# Nanobody replacements at the C-terminal surface of a halobacterial hydrolase

The nanobody in this study covered a patch near the C-terminus of a metal-dependent hydrolase from Halobacteria. The patch comprised a helix faced with alanine and glutamate, an acidic loop, and the terminal strand with its neighbor. No binding was measured: all structures and effects came from a model's predictions.

Target sequence: MRFTLLGTGDVLGVPPPFQTLADANAAARRRRCGALIETETTTLLLDVPPEFRDGIRQADVGSVDAAFVTHWHHDHVGGIDDLALTARFLDIPLYLTATAQDRFAQEKPYLTDSVAIRNLMHGEPVTVGDIEITPIPVAHDRPECDTLAFRLETGTETMVYAPDFENWCPDMPGGKMYTNADLAVLEATPAIAPELLSSDVPTPDPVTKAAASRTVLTHLNEYMLGKSTATLEAMAAEEGYELGEDFASYTA

Starting nanobody: QVQLQESGGGLVQAGGSLRLSCAASGSIFSIKLMGWYRQAPGKQRELVAHSLSSGITVYADSVKGRFTISRDNAKNTVYLQMNSLKPEDTAVYYCNALIADNKNIIDNYWGQGTQVTVSS

Predicted structure:
Amino acid sequence: MRFTLLGTGDVLGVPPPFQTLADANAAARRRRCGALIETETTTLLLDVPPEFRDGIRQADVGSVDAAFVTHWHHDHVGGIDDLALTARFLDIPLYLTATAQDRFAQEKPYLTDSVAIRNLMHGEPVTVGDIEITPIPVAHDRPECDTLAFRLETGTETMVYAPDFENWCPDMPGGKMYTNADLAVLEATPAIAPELLSSDVPTPDPVTKAAASRTVLTHLNEYMLGKSTATLEAMAAEEGYELGEDFASYTA
Amino acid sequence: QVQLQESGGGLVQAGGSLRLSCAASGSIFSIKLMGWYRQAPGKQRELVAHSLSSGITVYADSVKGRFTISRDNAKNTVYLQMNSLKPEDTAVYYCNALIADNKNIIDNYWGQGTQVTVSS
């Protein structure tokens, strides 16, 4: 499996819309989070960020076999109109939780006939081509575990994508399926800036607790952290992690 | 298609010095970092030092003040100057590099290792 990051920024993106960074951060650029997962036969889209249209064209993919959404927040679904209108012509199913389906129906009634909606349930795998995708419950900005991470498996490789979370939810269905991946792409905040979380971070932190063979950090903002990209790279490297880059690809 | 070639290992008395080098060759678009890991018999591989493309260096606590990493970007080469060597520094030293290819695929590359032995 090849994991391509379409965006590695937080909700604001980098730079934020109305402010400029200090000179040390002036070159920093990050789109909102989304990813492509590819095998020889299968291509998946994880989240549909506001930059989806330009991002997918830059990634130079012809189509995707399915799209999956972690949760219904603007930075993860802001491009969903563009996806849904295109999906009418390309037969691309959109996988949503029951909660996200309700929000889609309420906010996007004009797209009802444009895209096929499929259900996601915690701990229940979905197979698309040669990839098995299992939703993992996570806590995001409150104790409820209503946001998803994804476990992606082939016959030979395991990857985890958790772009936006504060903690794992081990007591829920699928809640223990986050560990020992060959590659994990995880939100950086629990490992490198725990002071920004809304709740106390456990020991070990959730990024460390995943115990992946290779860890790439995402969902970053140099402006919000007050640190240069080079400083963040050094902090990640000290922990044995990599700092994610927009349009970089990673393999297990 | 990327290869790392280490040199400079050997046998040295405690308190002595060695200099390791590692050159990267092949299909290299950019080098994100180069550095050194070490593995003693029966132990896990551990970080010794990294040199990032920014010029920032990272050291393990056990080698700070004794080891110095440096980099020649024109030659895609990293050096490890090891001073005040101790018997505990005895290990196989592996060069590591995080490299993007011309398709922007980022991966880790490893050398074959060079033995460093510090006698008491």

Residues are numbered sequentially along each chain, without an antibody numbering scheme. In the starting model, the nanobody's CDR2 rested on the helix, CDR3 ran along the terminal strand, and CDR1 reached the acidic loop. Each variant was compared with the parent sequence, meaning the best design up to that point.

## I105T

Replacing Ile105 in CDR3 with threonine was predicted to stabilize the complex. The isoleucine had only grazed the target's Arg2 and Ser249, whereas threonine settled against Ser249. A smaller, polar side chain probably suited this polar stretch of strand. I105T was carried forward.

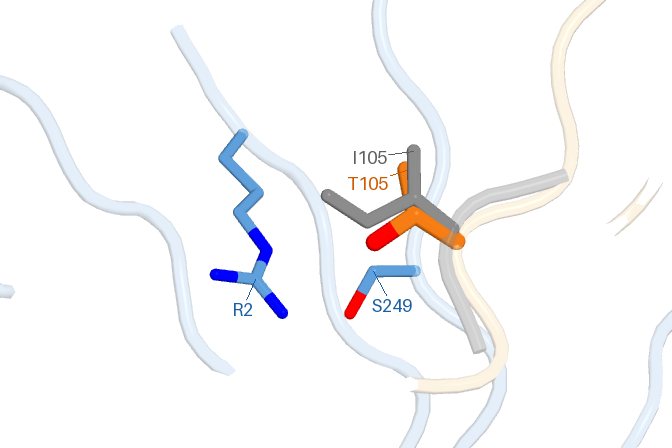
I105T beside target Arg2 and Ser249, with the old side chain in gray, the new one in orange and target residues in blue. Here and below, any dashes link polar atoms that lie close in one sampled model; only those that persist from model to model count as bonds in the text.

## N108D

The CDR3 replacement N108D was predicted to destabilize the complex greatly. Asn108 had lightly touched the target's Arg214. The aspartate formed a salt bridge with target Lys227 instead, but in a different binding pose, so the new ion pair was no simple addition to the existing interface.

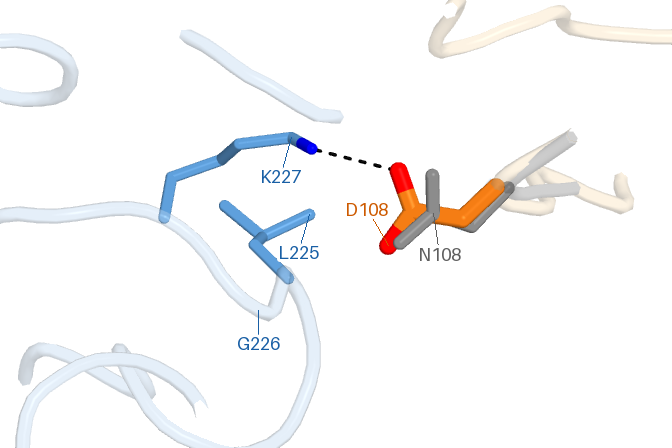
N108D with target Leu225, Gly226 and Lys227, the old binder laid onto the new pose.

## L52P

A large predicted destabilization followed L52P in CDR2. Leu52 had rested against Glu233 and Ala234 on the target helix. Proline kept only a faint contact with Glu233, and the nanobody's Leu47 lost its contact with Glu238. The short ring probably could not cover the helix, and may also have strained the backbone.

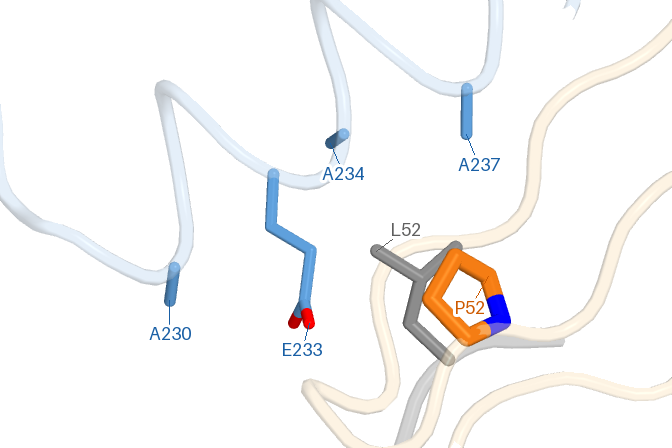
L52P with target Ala230, Glu233, Ala234 and Ala237.

## K32L

In CDR1, K32L was predicted to destabilize the complex severely. Lys32 had formed a salt bridge with Glu245 in the target's acidic loop, and with leucine the model could not place the nanobody reliably. The positive charge appeared to be an important anchor.

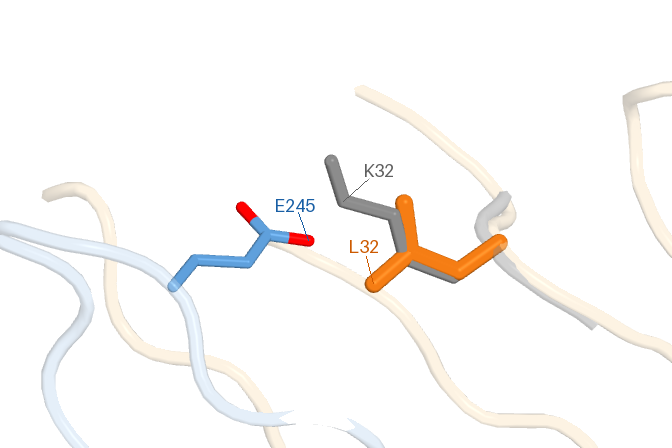
K32L near target Glu245, the variant laid onto the earlier design's pose.

## A100R

The model predicted that A100R, in CDR3, would stabilize the complex. Ala100 had made no consistent contact, but arginine reached the target's Glu245 and formed a salt bridge. Elsewhere, the nanobody's Lys32 gained a salt bridge with Glu233, and its Asp107 a hydrogen bond to the Thr251 backbone. A long cationic side chain seemed well matched to this acidic region, and A100R joined I105T in the parent sequence.

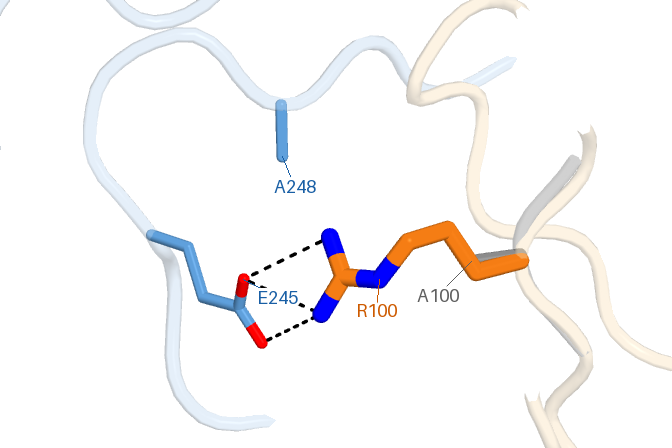
A100R with target Glu245 and Ala248.

## N104F

Phenylalanine in place of CDR3 Asn104 was predicted to be strongly destabilizing. The asparagine had hydrogen-bonded to the backbone of the target's Phe247, while its own backbone paired with Ser249. The variant had no dependable pose. An aromatic ring cannot make that side-chain hydrogen bond, which may explain the loss.

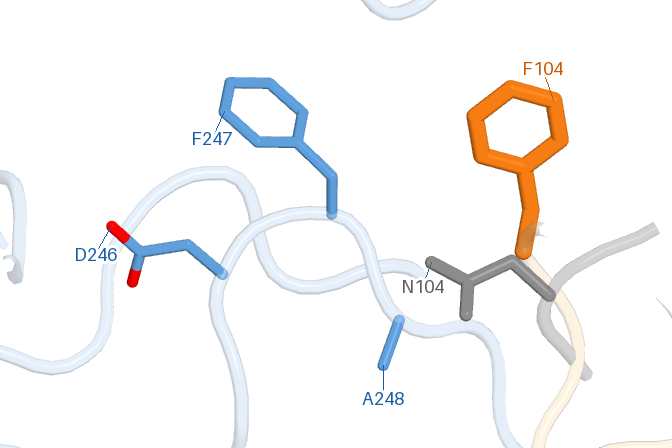
N104F with target Asp246, Phe247 and Ala248.

## N108E

N108E was also expected to destabilize the complex considerably. Like the asparagine, glutamate merely brushed the target's Arg214, so the contacts did not explain the result. Together with N108D, it suggested that negative charge was unwelcome here, perhaps because the wider surface was acidic.

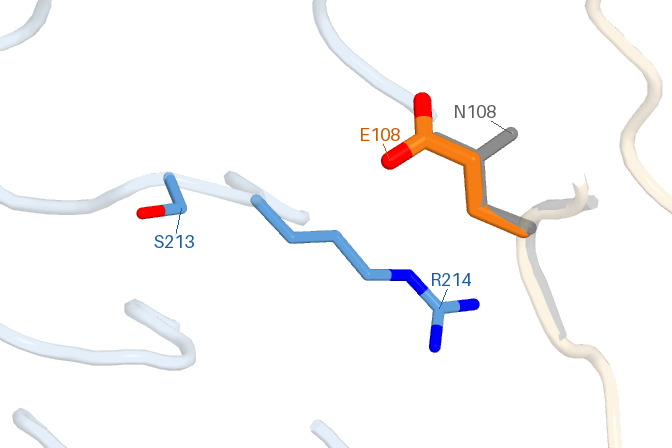
N108E with target Ser213 and Arg214.

## N104G

Removing the side chain of Asn104, in N104G, was predicted to destabilize the complex sharply. The parent's hydrogen bonds to target Phe247 and Ser249 gave way to an uncertain placement. Since glycine fared as poorly as phenylalanine, bulk alone was an unlikely cause, and the asparagine amide probably mattered in itself.

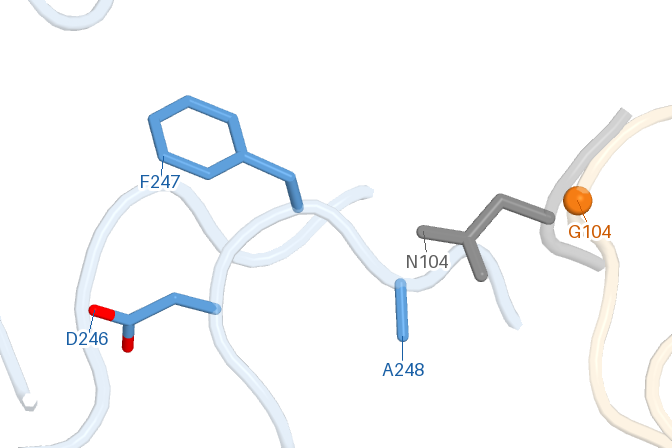
N104G with target Asp246, Phe247 and Ala248.

## L52K

With L52K, the predicted stability of the complex fell steeply. Leucine had lain against the target's Glu233 and Ala234, whereas the lysine variant could not be positioned with confidence. Despite the nearby glutamate, this site seemed to need nonpolar contact more than a complementary charge.

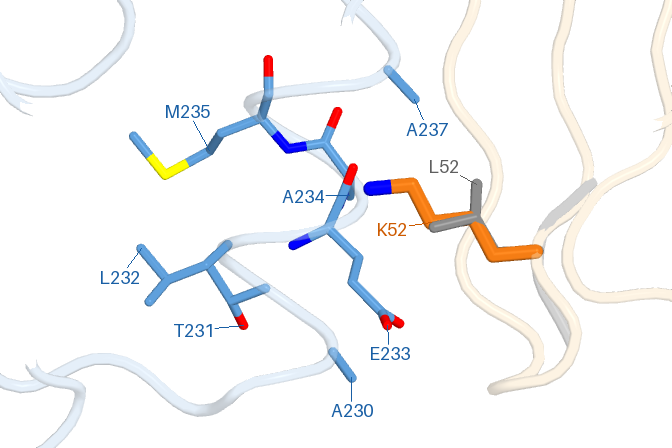
L52K near the target helix from Ala230 to Ala237, the variant laid onto the earlier design's pose.

## I106T

The CDR3 replacement I106T was predicted to destabilize the complex markedly. Ile106 had nestled against the target's Ala248 and Tyr250, with its backbone hydrogen-bonded to Arg214 and Ser249. No reliable pose emerged with threonine. Although threonine could in principle make the same backbone bonds, they may have depended on the larger hydrophobic side chain holding the segment in place.

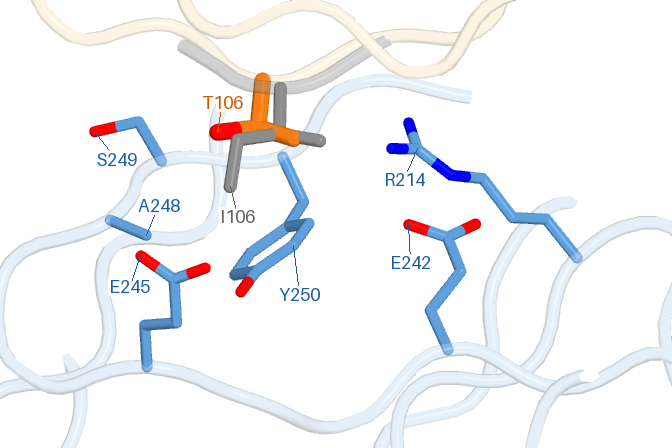
I106T with target Arg214, Ala248, Ser249 and Tyr250.

## L52R

Arginine at position 52 (L52R) brought a large predicted destabilization. It only skimmed the target's Glu233 and Ala237, in place of leucine's closer fit against Glu233 and Ala234. The nanobody's His50 lost its packing and hydrogen bond with Ala237, and Ile56 lost contact with Ala234. The long, charged side chain apparently unsettled much of CDR2.

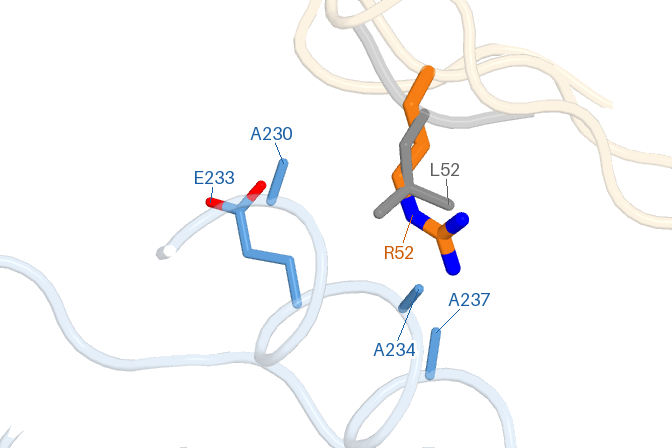
L52R with target Ala230, Glu233, Ala234 and Ala237.

## L52V

The conservative replacement L52V was predicted to destabilize the complex, though less than the other replacements at this position. Valine made only glancing contacts with the target's Glu233, Ala234 and Ala237. It preserved leucine's nonpolar character but probably lacked the reach to seat against the helix.

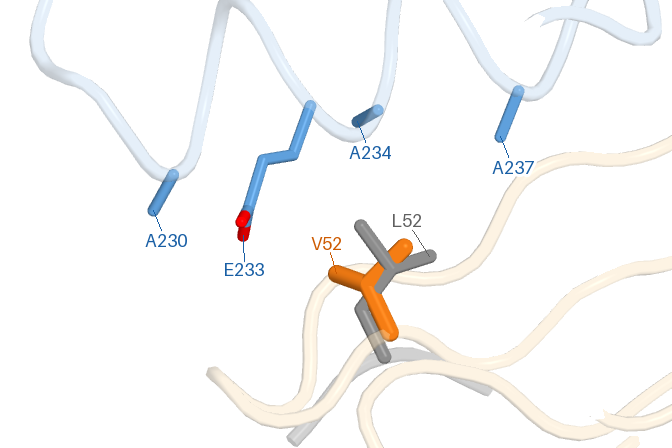
L52V with target Ala230, Glu233, Ala234 and Ala237.

## R100H

Exchanging Arg100 for histidine was predicted to destabilize the complex substantially. The salt bridge with target Glu245 dwindled to a marginal contact. The nanobody's Lys32 gained packing against Glu245, but Thr105 lost its contact with Ser249, and Asp107 its hydrogen bond to the Thr251 backbone. Shorter and mostly uncharged at neutral pH, histidine probably could not stand in for arginine.

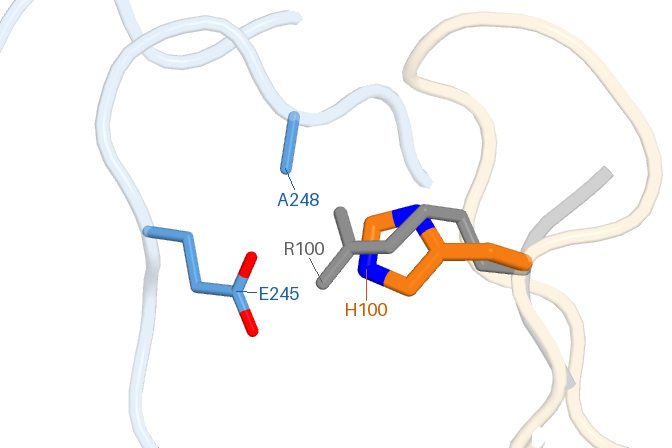
R100H with target Glu245 and Ala248.

## N108L

N108L left the predicted stability essentially unchanged. Leucine lay more fully against the target's Arg214 than asparagine had, without evident benefit. The position thus tolerated a neutral side chain, polar or not, consistent with charge being the difficulty for aspartate and glutamate. The parent sequence kept Asn108.

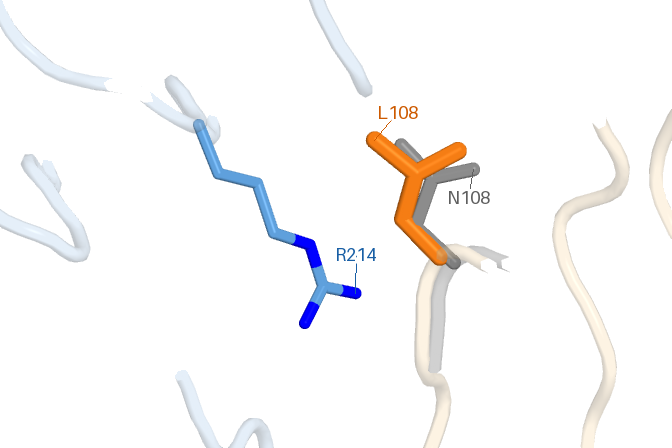
N108L with target Arg214.

## L98K

Lysine in place of Leu98, in CDR3, was predicted to stabilize the complex. It preserved leucine's packing against the target's Glu242 but brought a positive charge close to Arg214. The nanobody's Val58 gained contact with Ala237, while Ile106 lost contact with Ala248, and Asp107 lost both its salt bridge with Arg214 and its bond to the Thr251 backbone. These mixed changes did not readily explain the gain, although general attraction to the acidic loop may have contributed. L98K entered the parent sequence.

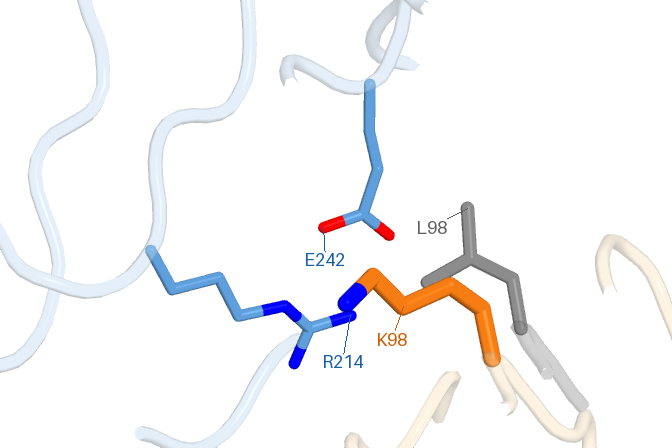
L98K with target Arg214 and Glu242.

## L33R

The CDR1 replacement L33R was predicted to destabilize the complex. Leu33 had scarcely reached the target's Ala237. Arginine pressed against it and hydrogen-bonded to the Tyr241 backbone, and the nanobody's Lys98 gained a salt bridge with Glu242. However, His50 lost its hydrogen bond to the Ala237 backbone, and Leu52 its contact with that residue. The new interactions seemingly came at the expense of more valuable ones in CDR2.

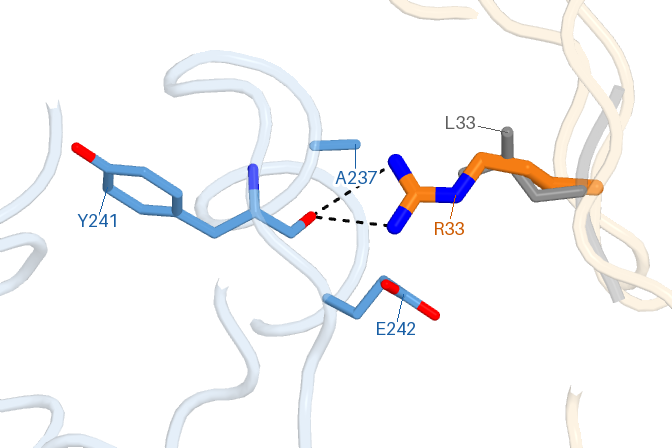
L33R with target Ala237, Tyr241 and Glu242.

## V58W

A pronounced destabilization was predicted for V58W in CDR2. Val58 had fitted against the target's Ala234, Ala237 and Glu238, whereas tryptophan lay farther along, against Glu238, Glu239 and Gly240. The nanobody's Leu33 gained contact with Glu242 and its Tyr37 with Ser213, but Ile56 left Ala230 and Asn108 left Arg214. The bulky ring probably displaced the nanobody from its close fit on the helix.

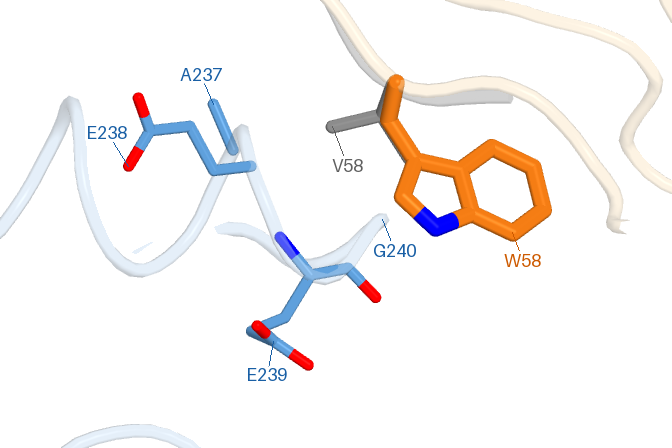
V58W with target Ala237, Glu238, Glu239 and Gly240, the old binder laid onto the new pose.

## The resulting design

The best design combined I105T, A100R and L98K, all in CDR3. It was predicted to form a far more stable complex than the starting nanobody, with a confidently modelled interface.

Final sequence: QVQLQESGGGLVQAGGSLRLSCAASGSIFSIKLMGWYRQAPGKQRELVAHSLSSGITVYADSVKGRFTISRDNAKNTVYLQMNSLKPEDTAVYYCNAKIRDNKNTIDNYWGQGTQVTVSS

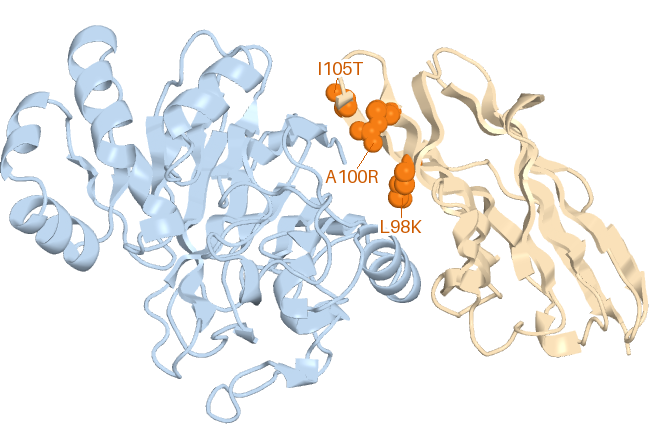
The final complex, with the target in pale blue, the binder in pale orange and the side chains that differ from the start as orange spheres.

## What the predictions favored on this surface

On the target helix, the predictions favored medium-sized aliphatic side chains, with the nanobody's Leu52, Ile56 and Val58 covering Ala230, Ala234 and Ala237, and His50 bonding to the helix backbone. Shorter or charged residues at position 52, tryptophan at 58 and arginine at neighboring 33 were all disfavored.

At the acidic loop, they favored long, positively charged side chains: Lys32 and Arg100 paired with the target's Glu245, and Lys98 lay beside Glu242. Along the terminal strand, they favored backbone pairing with target Ser249, supported by the amide of Asn104, a small polar residue at 105 and hydrophobic Ile106 against target Tyr250. Position 108 accepted asparagine or leucine, but acidic residues there were best avoided. Throughout, a new salt bridge or hydrogen bond was not enough when the established fit was disturbed.